The target is a BlaI/MecI/CopY family transcriptional regulator from Actinomycetes. The site considered here spans its strands, the adjoining loops and a few helix residues, and the binder is an antibody Fv.

Target sequence: MSAESPAREPSVERSSGGAARRRPGMLEDEVLAVLWTAGRAMTPAEVRGRLDDRLAYTTVMSTLARMHRKGLVSRRPVKKGYSYLPTVDEASHTARAMTDLLSRRHDHAGVLARFVSSLSPEDEALLQRMLGGGEDA

Starting binder: VH: EVQLVQSGAEVKKPGESLKISCKGSGYIFFAADIGWVRQMPGKGLEWMGLIHPEFLFTEYSPSFQGQVTISADKSITTAYLQWSSLKASDTAMYYCARQDWNRGGTLDSWGQGTLVTVSS VL: DIVMTQTPLSSPVTLGQPASISCRSSQSLEDVEGTNYLSWLQQRPGQPPRLLIYEASKRFSGVPDRFSGSGAGTDFTLKISRVEAEDVGVYYCMQSFEVPPTFGGGTKVEIK

Backbone model:
Amino acid sequence: MSAESPAREPSVERSSGGAARRRPGMLEDEVLAVLWTAGRAMTPAEVRGRLDDRLAYTTVMSTLARMHRKGLVSRRPVKKGYSYLPTVDEASHTARAMTDLLSRRHDHAGVLARFVSSLSPEDEALLQRMLGGGEDA
Amino acid sequence: EVQLVQSGAEVKKPGESLKISCKGSGYIFFAADIGWVRQMPGKGLEWMGLIHPEFLFTEYSPSFQGQVTISADKSITTAYLQWSSLKASDTAMYYCARQDWNRGGTLDSWGQGTLVTVSS
Amino acid sequence: DIVMTQTPLSSPVTLGQPASISCRSSQSLEDVEGTNYLSWLQQRPGQPPRLLIYEASKRFSGVPDRFSGSGAGTDFTLKISRVEAEDVGVYYCMQSFEVPPTFGGGTKVEIK
């Protein structure tokens, strides 16, 4: 008779339910997108309304406060807390993320080659002009 | 280096229109507002309003709401202050300044000023 | 509007001696995280203003260390530890806690 192996409760690597829906930094990117399109300074309540009103107010508020400490947004006082504006434009933020992804890879040449191959003809031409030292305006 | 360069002095008559300019350079244009400040001859400083150059939203001091128009052209990093009908009481020095909310909304770089003289 | 009251209106000082300028606001300029939205500006004769101190006590880039700011809430002070000839001019406090930002009436520093 084979003895039944004692069941060992596996070590559970737990992700919280909130973390399972968003990686660290994903909410920050969503908040930036809202701010980039708003055309004005926004409070945490206003940002929450543009995102997902199921998010807790305190989650949006703490995210904006953290983004301010990182220098991603600026803020100014309002009667009850702060309103926020982005400190980086979308192009600069995107370029930094692309540079960060590339810098983590050993094969920079392989990554760049595939990136360039995936460009639209219009974007490829634009990139070639910028790199070829085309005439400065 | 942050620079704000304003258009030159103006001599005008009451009732005429005027648009003066402030061109910013040497900083991330997106990161700060452009504020306008009046200094009447021999007097202190008065904040008139601001514009966020990327998003073009404006705020005005109640004393200047409806009296001036603040605008900007992001593509040339330039802000404007405009009167539709000048009064003699508009005679003053007008400054633009970068209003930086990373430093608490302070006016951390100033243009050289534009003297506006309105007389009959 | 937040009223900013500066004293003194005029501060004649001997070269090398300290100067102290006071600014009082009609309401607190301190936010919930303890930041004070008070700045100090210097306007030399015939020149535009320039920023000296922001957030009550932080020295702006390029400002000599003889300039220092202190205070919180409604009471703020700018000190010049040893006045130099180039420090002649009018000094303003400014609040940026609420719209409209408002200035004190100015303090003229001059050499006697």

On the target, the strands contribute V73 to P77, Y82, L85 and P86; the loops G39, R40, G81 and T87 to D89; and the helices L35, W36 and H68. Numbering runs sequentially along each chain and follows no antibody scheme.

Nothing here is measured: the structures are predicted, and a computational model judges each change in binding. Every step is compared with the parent sequence, the best design up to that point. The starting binder cannot be placed reliably on the target, so its contacts are unknown.

Step 1. What happens when heavy W101->E puts an acid in place of a large aromatic in CDR-H3?

Result: A predicted loss, and the parent sequence stays. Neither version has a dependable pose, so contacts cannot explain the difference.

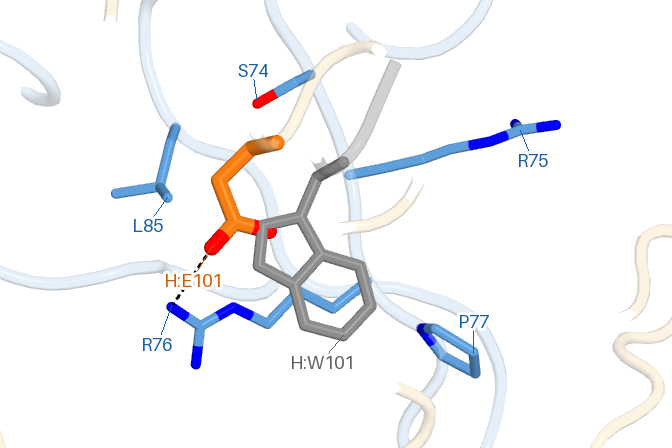
Heavy W101->E beside target S74 to P77 and L85, with the old side chain gray, the new one orange and the target's residues blue. Only one of the repeated predictions is pictured each time, with dashes for its possible hydrogen bonds; the description keeps to bonds found in a majority of the models.

Step 2. Heavy F30->L in CDR-H1 and light Y37->R in CDR-L1 replace aromatics whose partners are unknown. How does the pair fare?

Result: It is predicted to bind worse and is dropped. The placement remains uncertain, and neither mutation can be singled out.

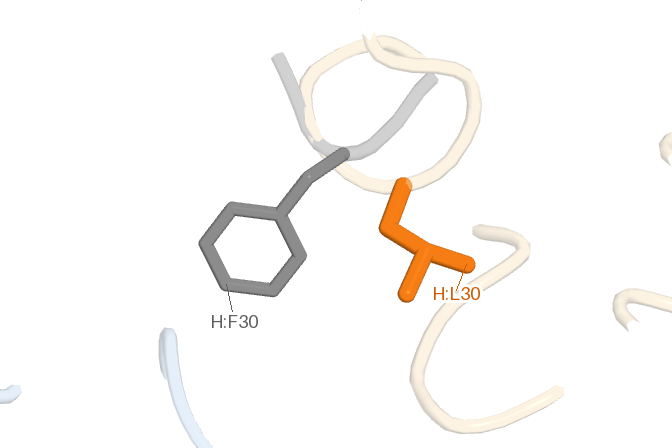
Heavy F30->L, with the old binder laid onto the new pose and no target residue near enough to draw.

Step 3. What follows from heavy F30->T in CDR-H1 and heavy F57->L in CDR-H2, again with no known contacts for the old rings?

Result: A predicted gain, and both mutations enter the parent sequence. The binder now has a credible pose, with heavy T30 grazing target D89 and heavy L57 brushing target G39, R40 and L85. Such faint contacts suggest that removing bulk matters more than adding interactions, though either mutation could be responsible.

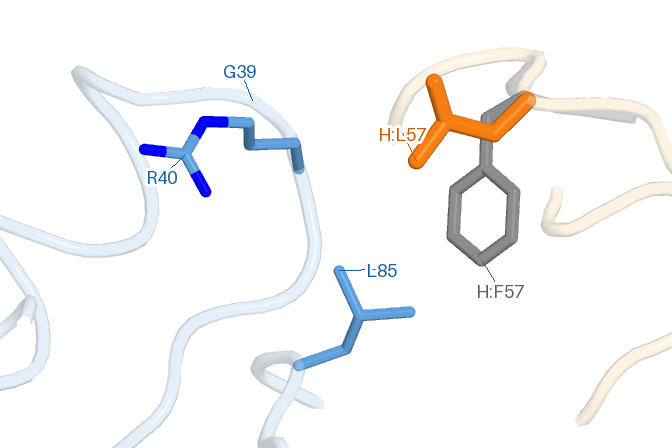
Heavy F57->L near target G39, R40 and L85, with the old binder laid onto the new pose.

Step 4. Heavy A31 in CDR-H1 just reaches target T87, and light V32 in CDR-L1 rests against target Y82. What do heavy A31->Y and light V32->I do?

Result: The variant is predicted to bind worse and is set aside. It has no reliable pose. Both side chains grow, so crowding is possible, but there are no contacts to confirm it.

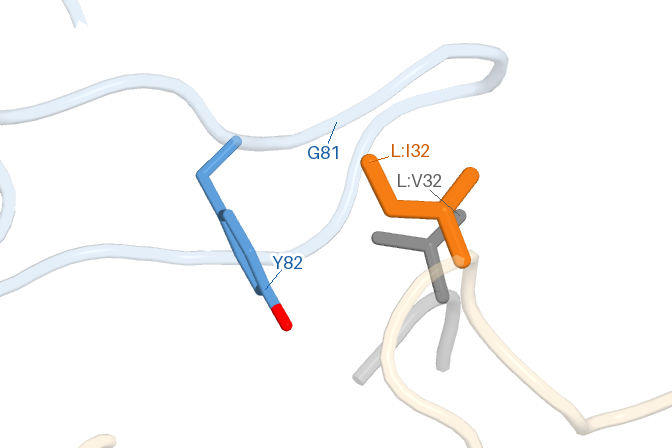
Light V32->I beside target G81 and Y82.

Step 5. Heavy I28 in CDR-H1 has no consistent partner, while heavy E54 in CDR-H2 lies close to target D89, another acid. How do heavy I28->S and heavy E54->Y compare with the parent sequence?

Result: Together they are predicted to bind better, and both carry forward. Heavy S28 grazes target T87, and heavy Y54 lies against target W36, P86 and D89. Trading charge repulsion for neutral packing is the likely benefit, although the mutations are not tested separately.

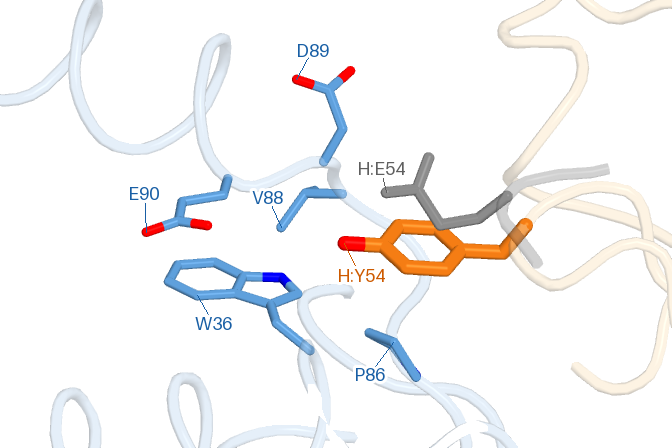
Heavy E54->Y among target W36, P86, V88, D89 and E90.

Step 6. Heavy W101 leans on target R76, and light D31 in CDR-L1 both hydrogen-bonds to and presses against target Y82. What comes of heavy W101->D with light D31->E?

Result: A large predicted loss, so neither is kept. The binder can no longer be placed with confidence. Aspartate lacks tryptophan's broad surface, and the longer glutamate may misalign the hydrogen bond; either could contribute.

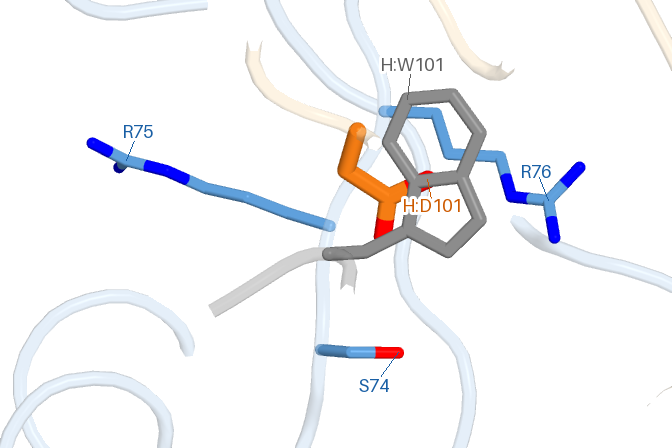
Heavy W101->D beside target S74, R75 and R76.

Step 7. Light E33 in CDR-L1 forms a salt bridge with target R75 and contacts target Y82, while light F97 in CDR-L3 sits against target P77. What is the effect of light E33->F and light F97->E?

Result: This variant is predicted to bind far worse and is discarded. Its pose is unresolved. Plausibly, the target's arginine loses its countercharge while its nonpolar proline faces an acid instead of a ring.

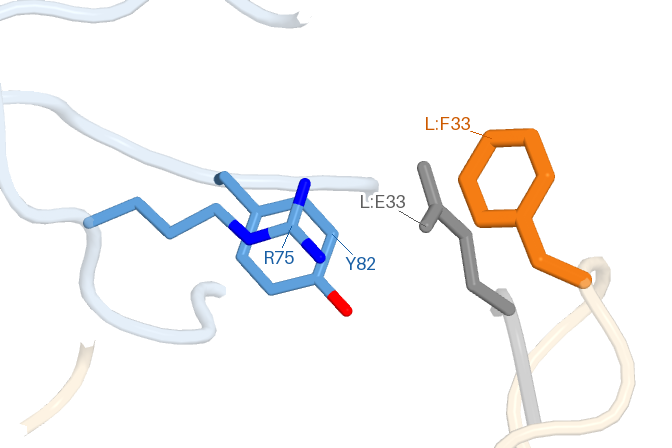
Light E33->F beside target R75 and Y82.

Step 8. Light Y37 also lies against target P77. What if light Y37->D accompanies light E33->R, which reverses the charge next to target R75 and Y82?

Result: The predicted loss is large, and the parent sequence stands. No dependable pose emerges. Repulsion between arginines and lost aromatic packing against the proline are both reasonable explanations.

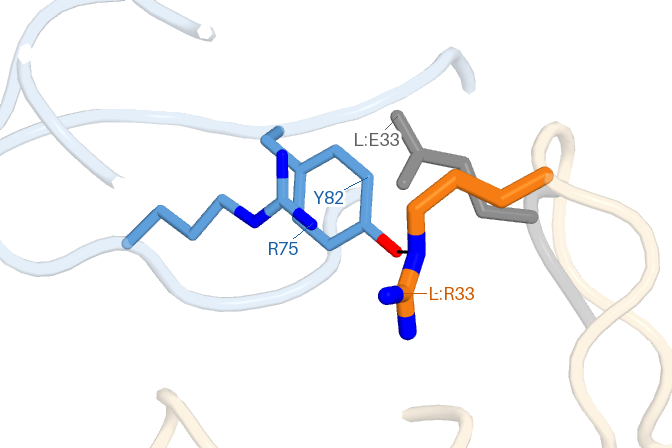
Light E33->R beside target R75 and Y82.

Step 9. What does heavy W101->D do alone, replacing the ring that rests on target R76?

Result: It is predicted to bind far worse and is not kept. The placement is again uncertain, so this mutation suffices for a loss like that in step 6. An acid might seem a natural partner for arginine, but this position appears to need packing surface, which also fits the loss with glutamate in step 1.

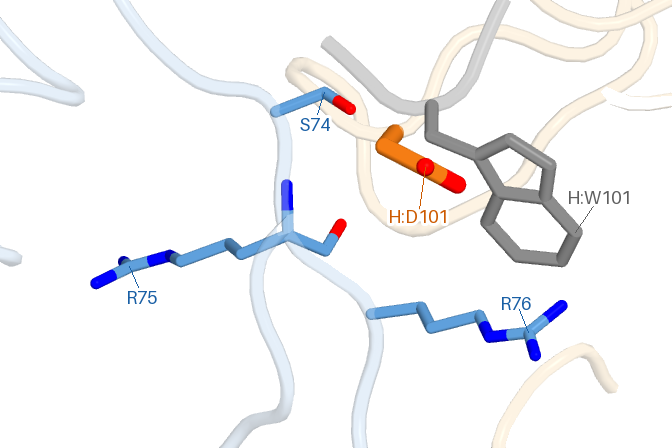
Heavy W101->D near target S74, R75 and R76.

Step 10. Heavy T30 now brushes target P86 and T87, and light E33 pairs with target R75 while touching target Y82. How do heavy T30->Y and light E33->M fare?

Result: A predicted loss leaves the parent sequence unchanged. Heavy Y30 meets target D89. Light M33 still contacts target Y82 but cannot form the salt bridge, and light V32 loses its packing against that tyrosine. The missing charge pair is a likely cause, though the bulkier heavy Y30 may share the blame.

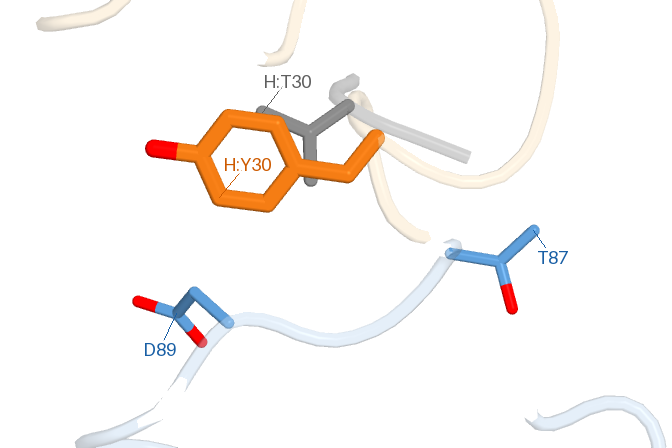
Heavy T30->Y beside target T87 and D89.

Step 11. Heavy Y54 contacts target W36, P86 and D89. What happens with the smaller, branched side chain of heavy Y54->V?

Result: A predicted gain, and valine joins the parent sequence. Heavy V54 gives up target W36 and fits along target P86, T87, V88 and D89. Heavy T30 gains a hydrogen bond to the backbone of target T87, and heavy K74, in the framework, gains a salt bridge with target D89. The compact side chain probably lets its neighbours settle against this loop.

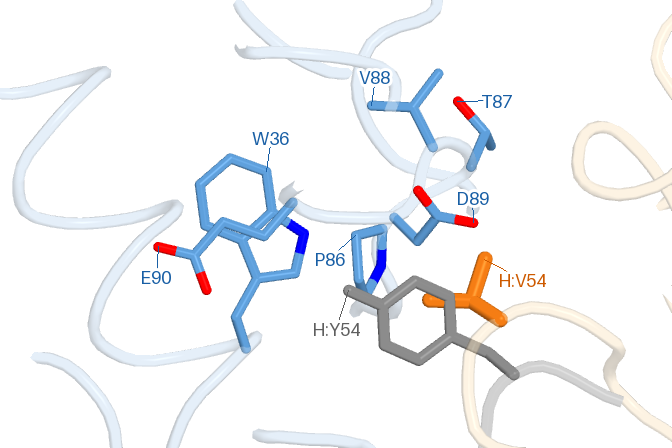
Heavy Y54->V among target W36 and P86 to E90.

Step 12. Heavy F55 in CDR-H2 nestles among target W36, G39, R40, L85 and P86, and heavy W101 lies on target R76. What follows from heavy F55->A and heavy W101->V?

Result: The pair is predicted to bind far worse and is dropped. Heavy A55 makes no lasting contact, and heavy V101 touches target S74 instead of R76. Both replacements seem too small to cover what the rings covered, but their shares of the loss cannot be separated.

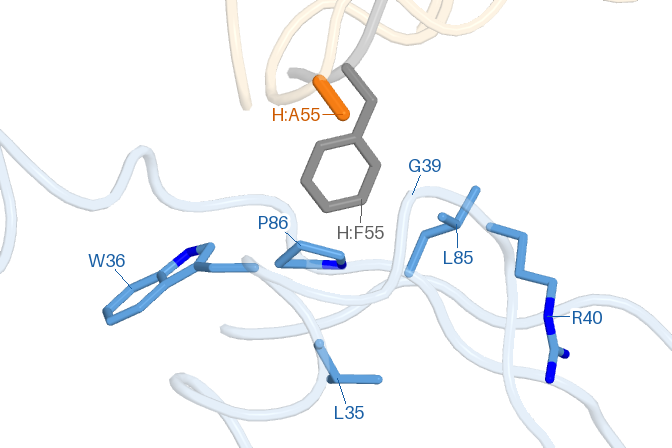
Heavy F55->A among target L35, W36, G39, R40, L85 and P86.

Step 13. With heavy A31 grazing target T87 and heavy W101 against target R76, what do heavy A31->Q and heavy W101->F change?

Result: Predicted binding is about the same, and the parent sequence is retained. Heavy F101 keeps the contact with target R76, heavy Q31 hydrogen-bonds to the backbone of target G71, and heavy N102 now meets target S74. Another aromatic seems able to stand in for tryptophan, although the added contacts could mask a cost.

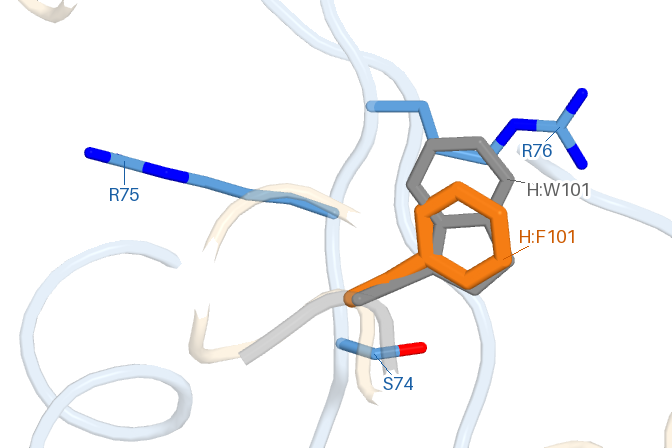
Heavy W101->F beside target S74, R75 and R76.

Step 14. Heavy V54 lines target P86 to D89, and light E33 engages target R75 and Y82. How does heavy V54->Y combine with light E33->M?

Result: A large predicted loss; neither carries forward. Heavy Y54 returns to target W36, P86 and D89, and light M33 keeps only target Y82. The salt bridges to target R75 and D89 both disappear, as does the packing of light V32. Undoing step 11 probably accounts for part of the loss, with methionine adding to it.

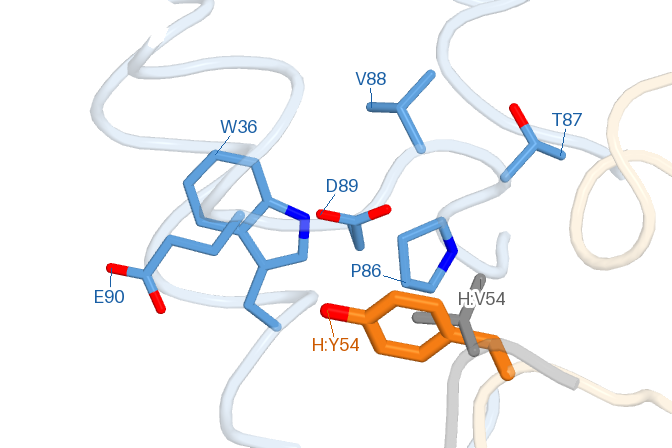
Heavy V54->Y among target W36 and P86 to E90.

Step 15. What about heavy V54->F alone, which puts a ring with no hydroxyl where valine meets target P86 to D89?

Result: Phenylalanine is predicted to bind worse, so valine stays. Heavy F54 keeps valine's partners and adds target W36, while heavy H52 gains a hydrogen bond to target R76. However, heavy K74 loses its salt bridge with target D89. As with tyrosine, the ring seems to obstruct a charge pair worth more than the extra contacts.

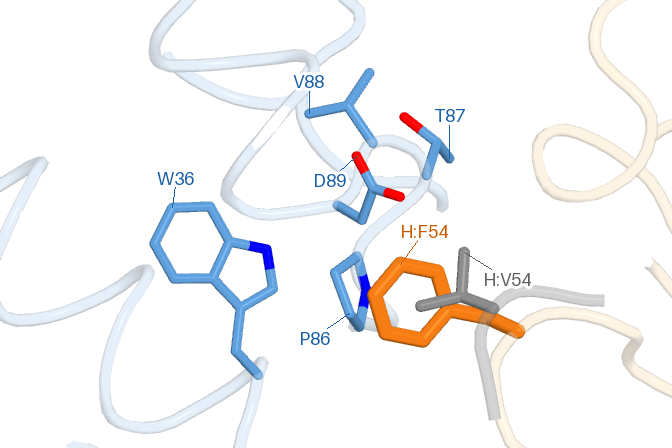
Heavy V54->F among target W36 and P86 to D89.

Step 16. Light V32 rests against target Y82. What happens when light V32->N makes this position polar?

Result: There is little predicted change, and the mutation is not adopted. Light N32 leaves the tyrosine and only skims target K80 and G81, which suggests that valine's packing contributes little.

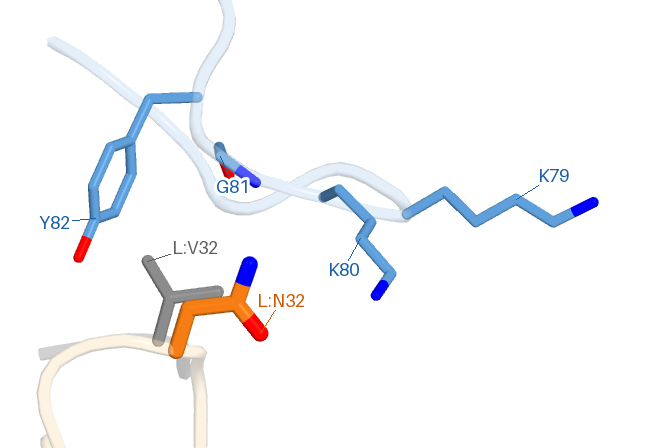
Light V32->N near target K79, K80, G81 and Y82.

Step 17. Light V99 in CDR-L3 only just reaches target R76. What does light V99->T, similar in shape but bearing a hydroxyl, do?

Result: Predicted binding holds about level, and the parent sequence stays. Light T99 hydrogen-bonds to target R76, but that bond may merely repay the cost of taking polar groups out of water.

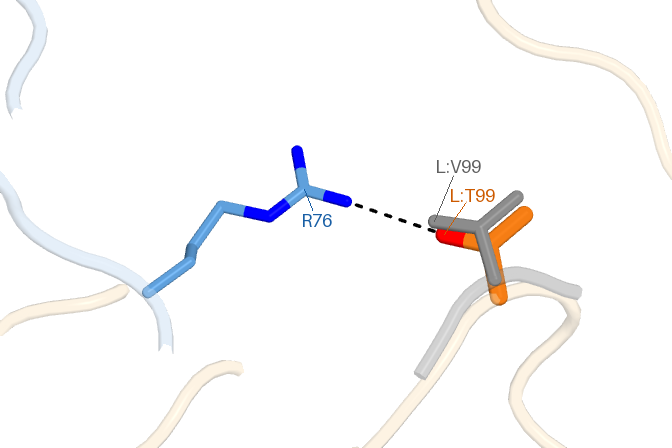
Light V99->T beside target R76.

The best design in the series is the parent sequence from step 11. It differs from the start by heavy I28->S, F30->T, E54->V and F57->L, with the light chain unchanged. It is predicted to bind far better than the start, and confidence in its modelled interface is moderate.

Final binder: VH: EVQLVQSGAEVKKPGESLKISCKGSGYSFTAADIGWVRQMPGKGLEWMGLIHPVFLLTEYSPSFQGQVTISADKSITTAYLQWSSLKASDTAMYYCARQDWNRGGTLDSWGQGTLVTVSS VL: DIVMTQTPLSSPVTLGQPASISCRSSQSLEDVEGTNYLSWLQQRPGQPPRLLIYEASKRFSGVPDRFSGSGAGTDFTLKISRVEAEDVGVYYCMQSFEVPPTFGGGTKVEIK

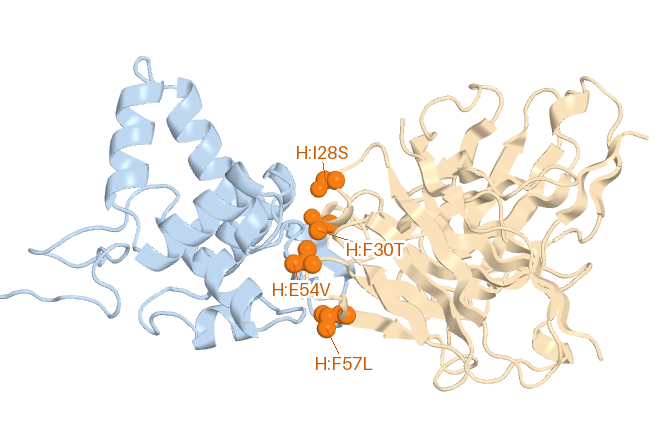
The whole final complex, with the target pale blue, the binder pale orange and the side chains that differ from the start as orange spheres.

Along target P86 to D89, the predictions favor a compact nonpolar side chain at heavy 54, where valine ranks above both aromatics tried. It appears to leave room for heavy T30 to bond to the backbone of target T87 and for heavy K74 to pair with target D89. Elsewhere they favor rings: heavy F55 in the patch around target W36, L85 and P86, an aromatic at heavy 101 against target R76, and light Y37 and F97 against target P77.

They also favor an acid at light 33 for target R75, with light D31 hydrogen-bonding to target Y82. Support for these light-chain positions and for heavy F55 comes from contacts and paired mutations, so it is less direct than for heavy 54 and 101. Heavy H52 against target L85 and heavy E59 paired with target R76 also belong to the modelled interface, but are never varied.

The predictions argue against an acid or a bulky ring at heavy 54, an acid at heavy 101, small or charged replacements for the packing aromatics, and removing or reversing the charge at light 33. Light 32 and 99 each tolerate a small polar side chain, but an extra hydrogen bond does not by itself ensure a predicted gain.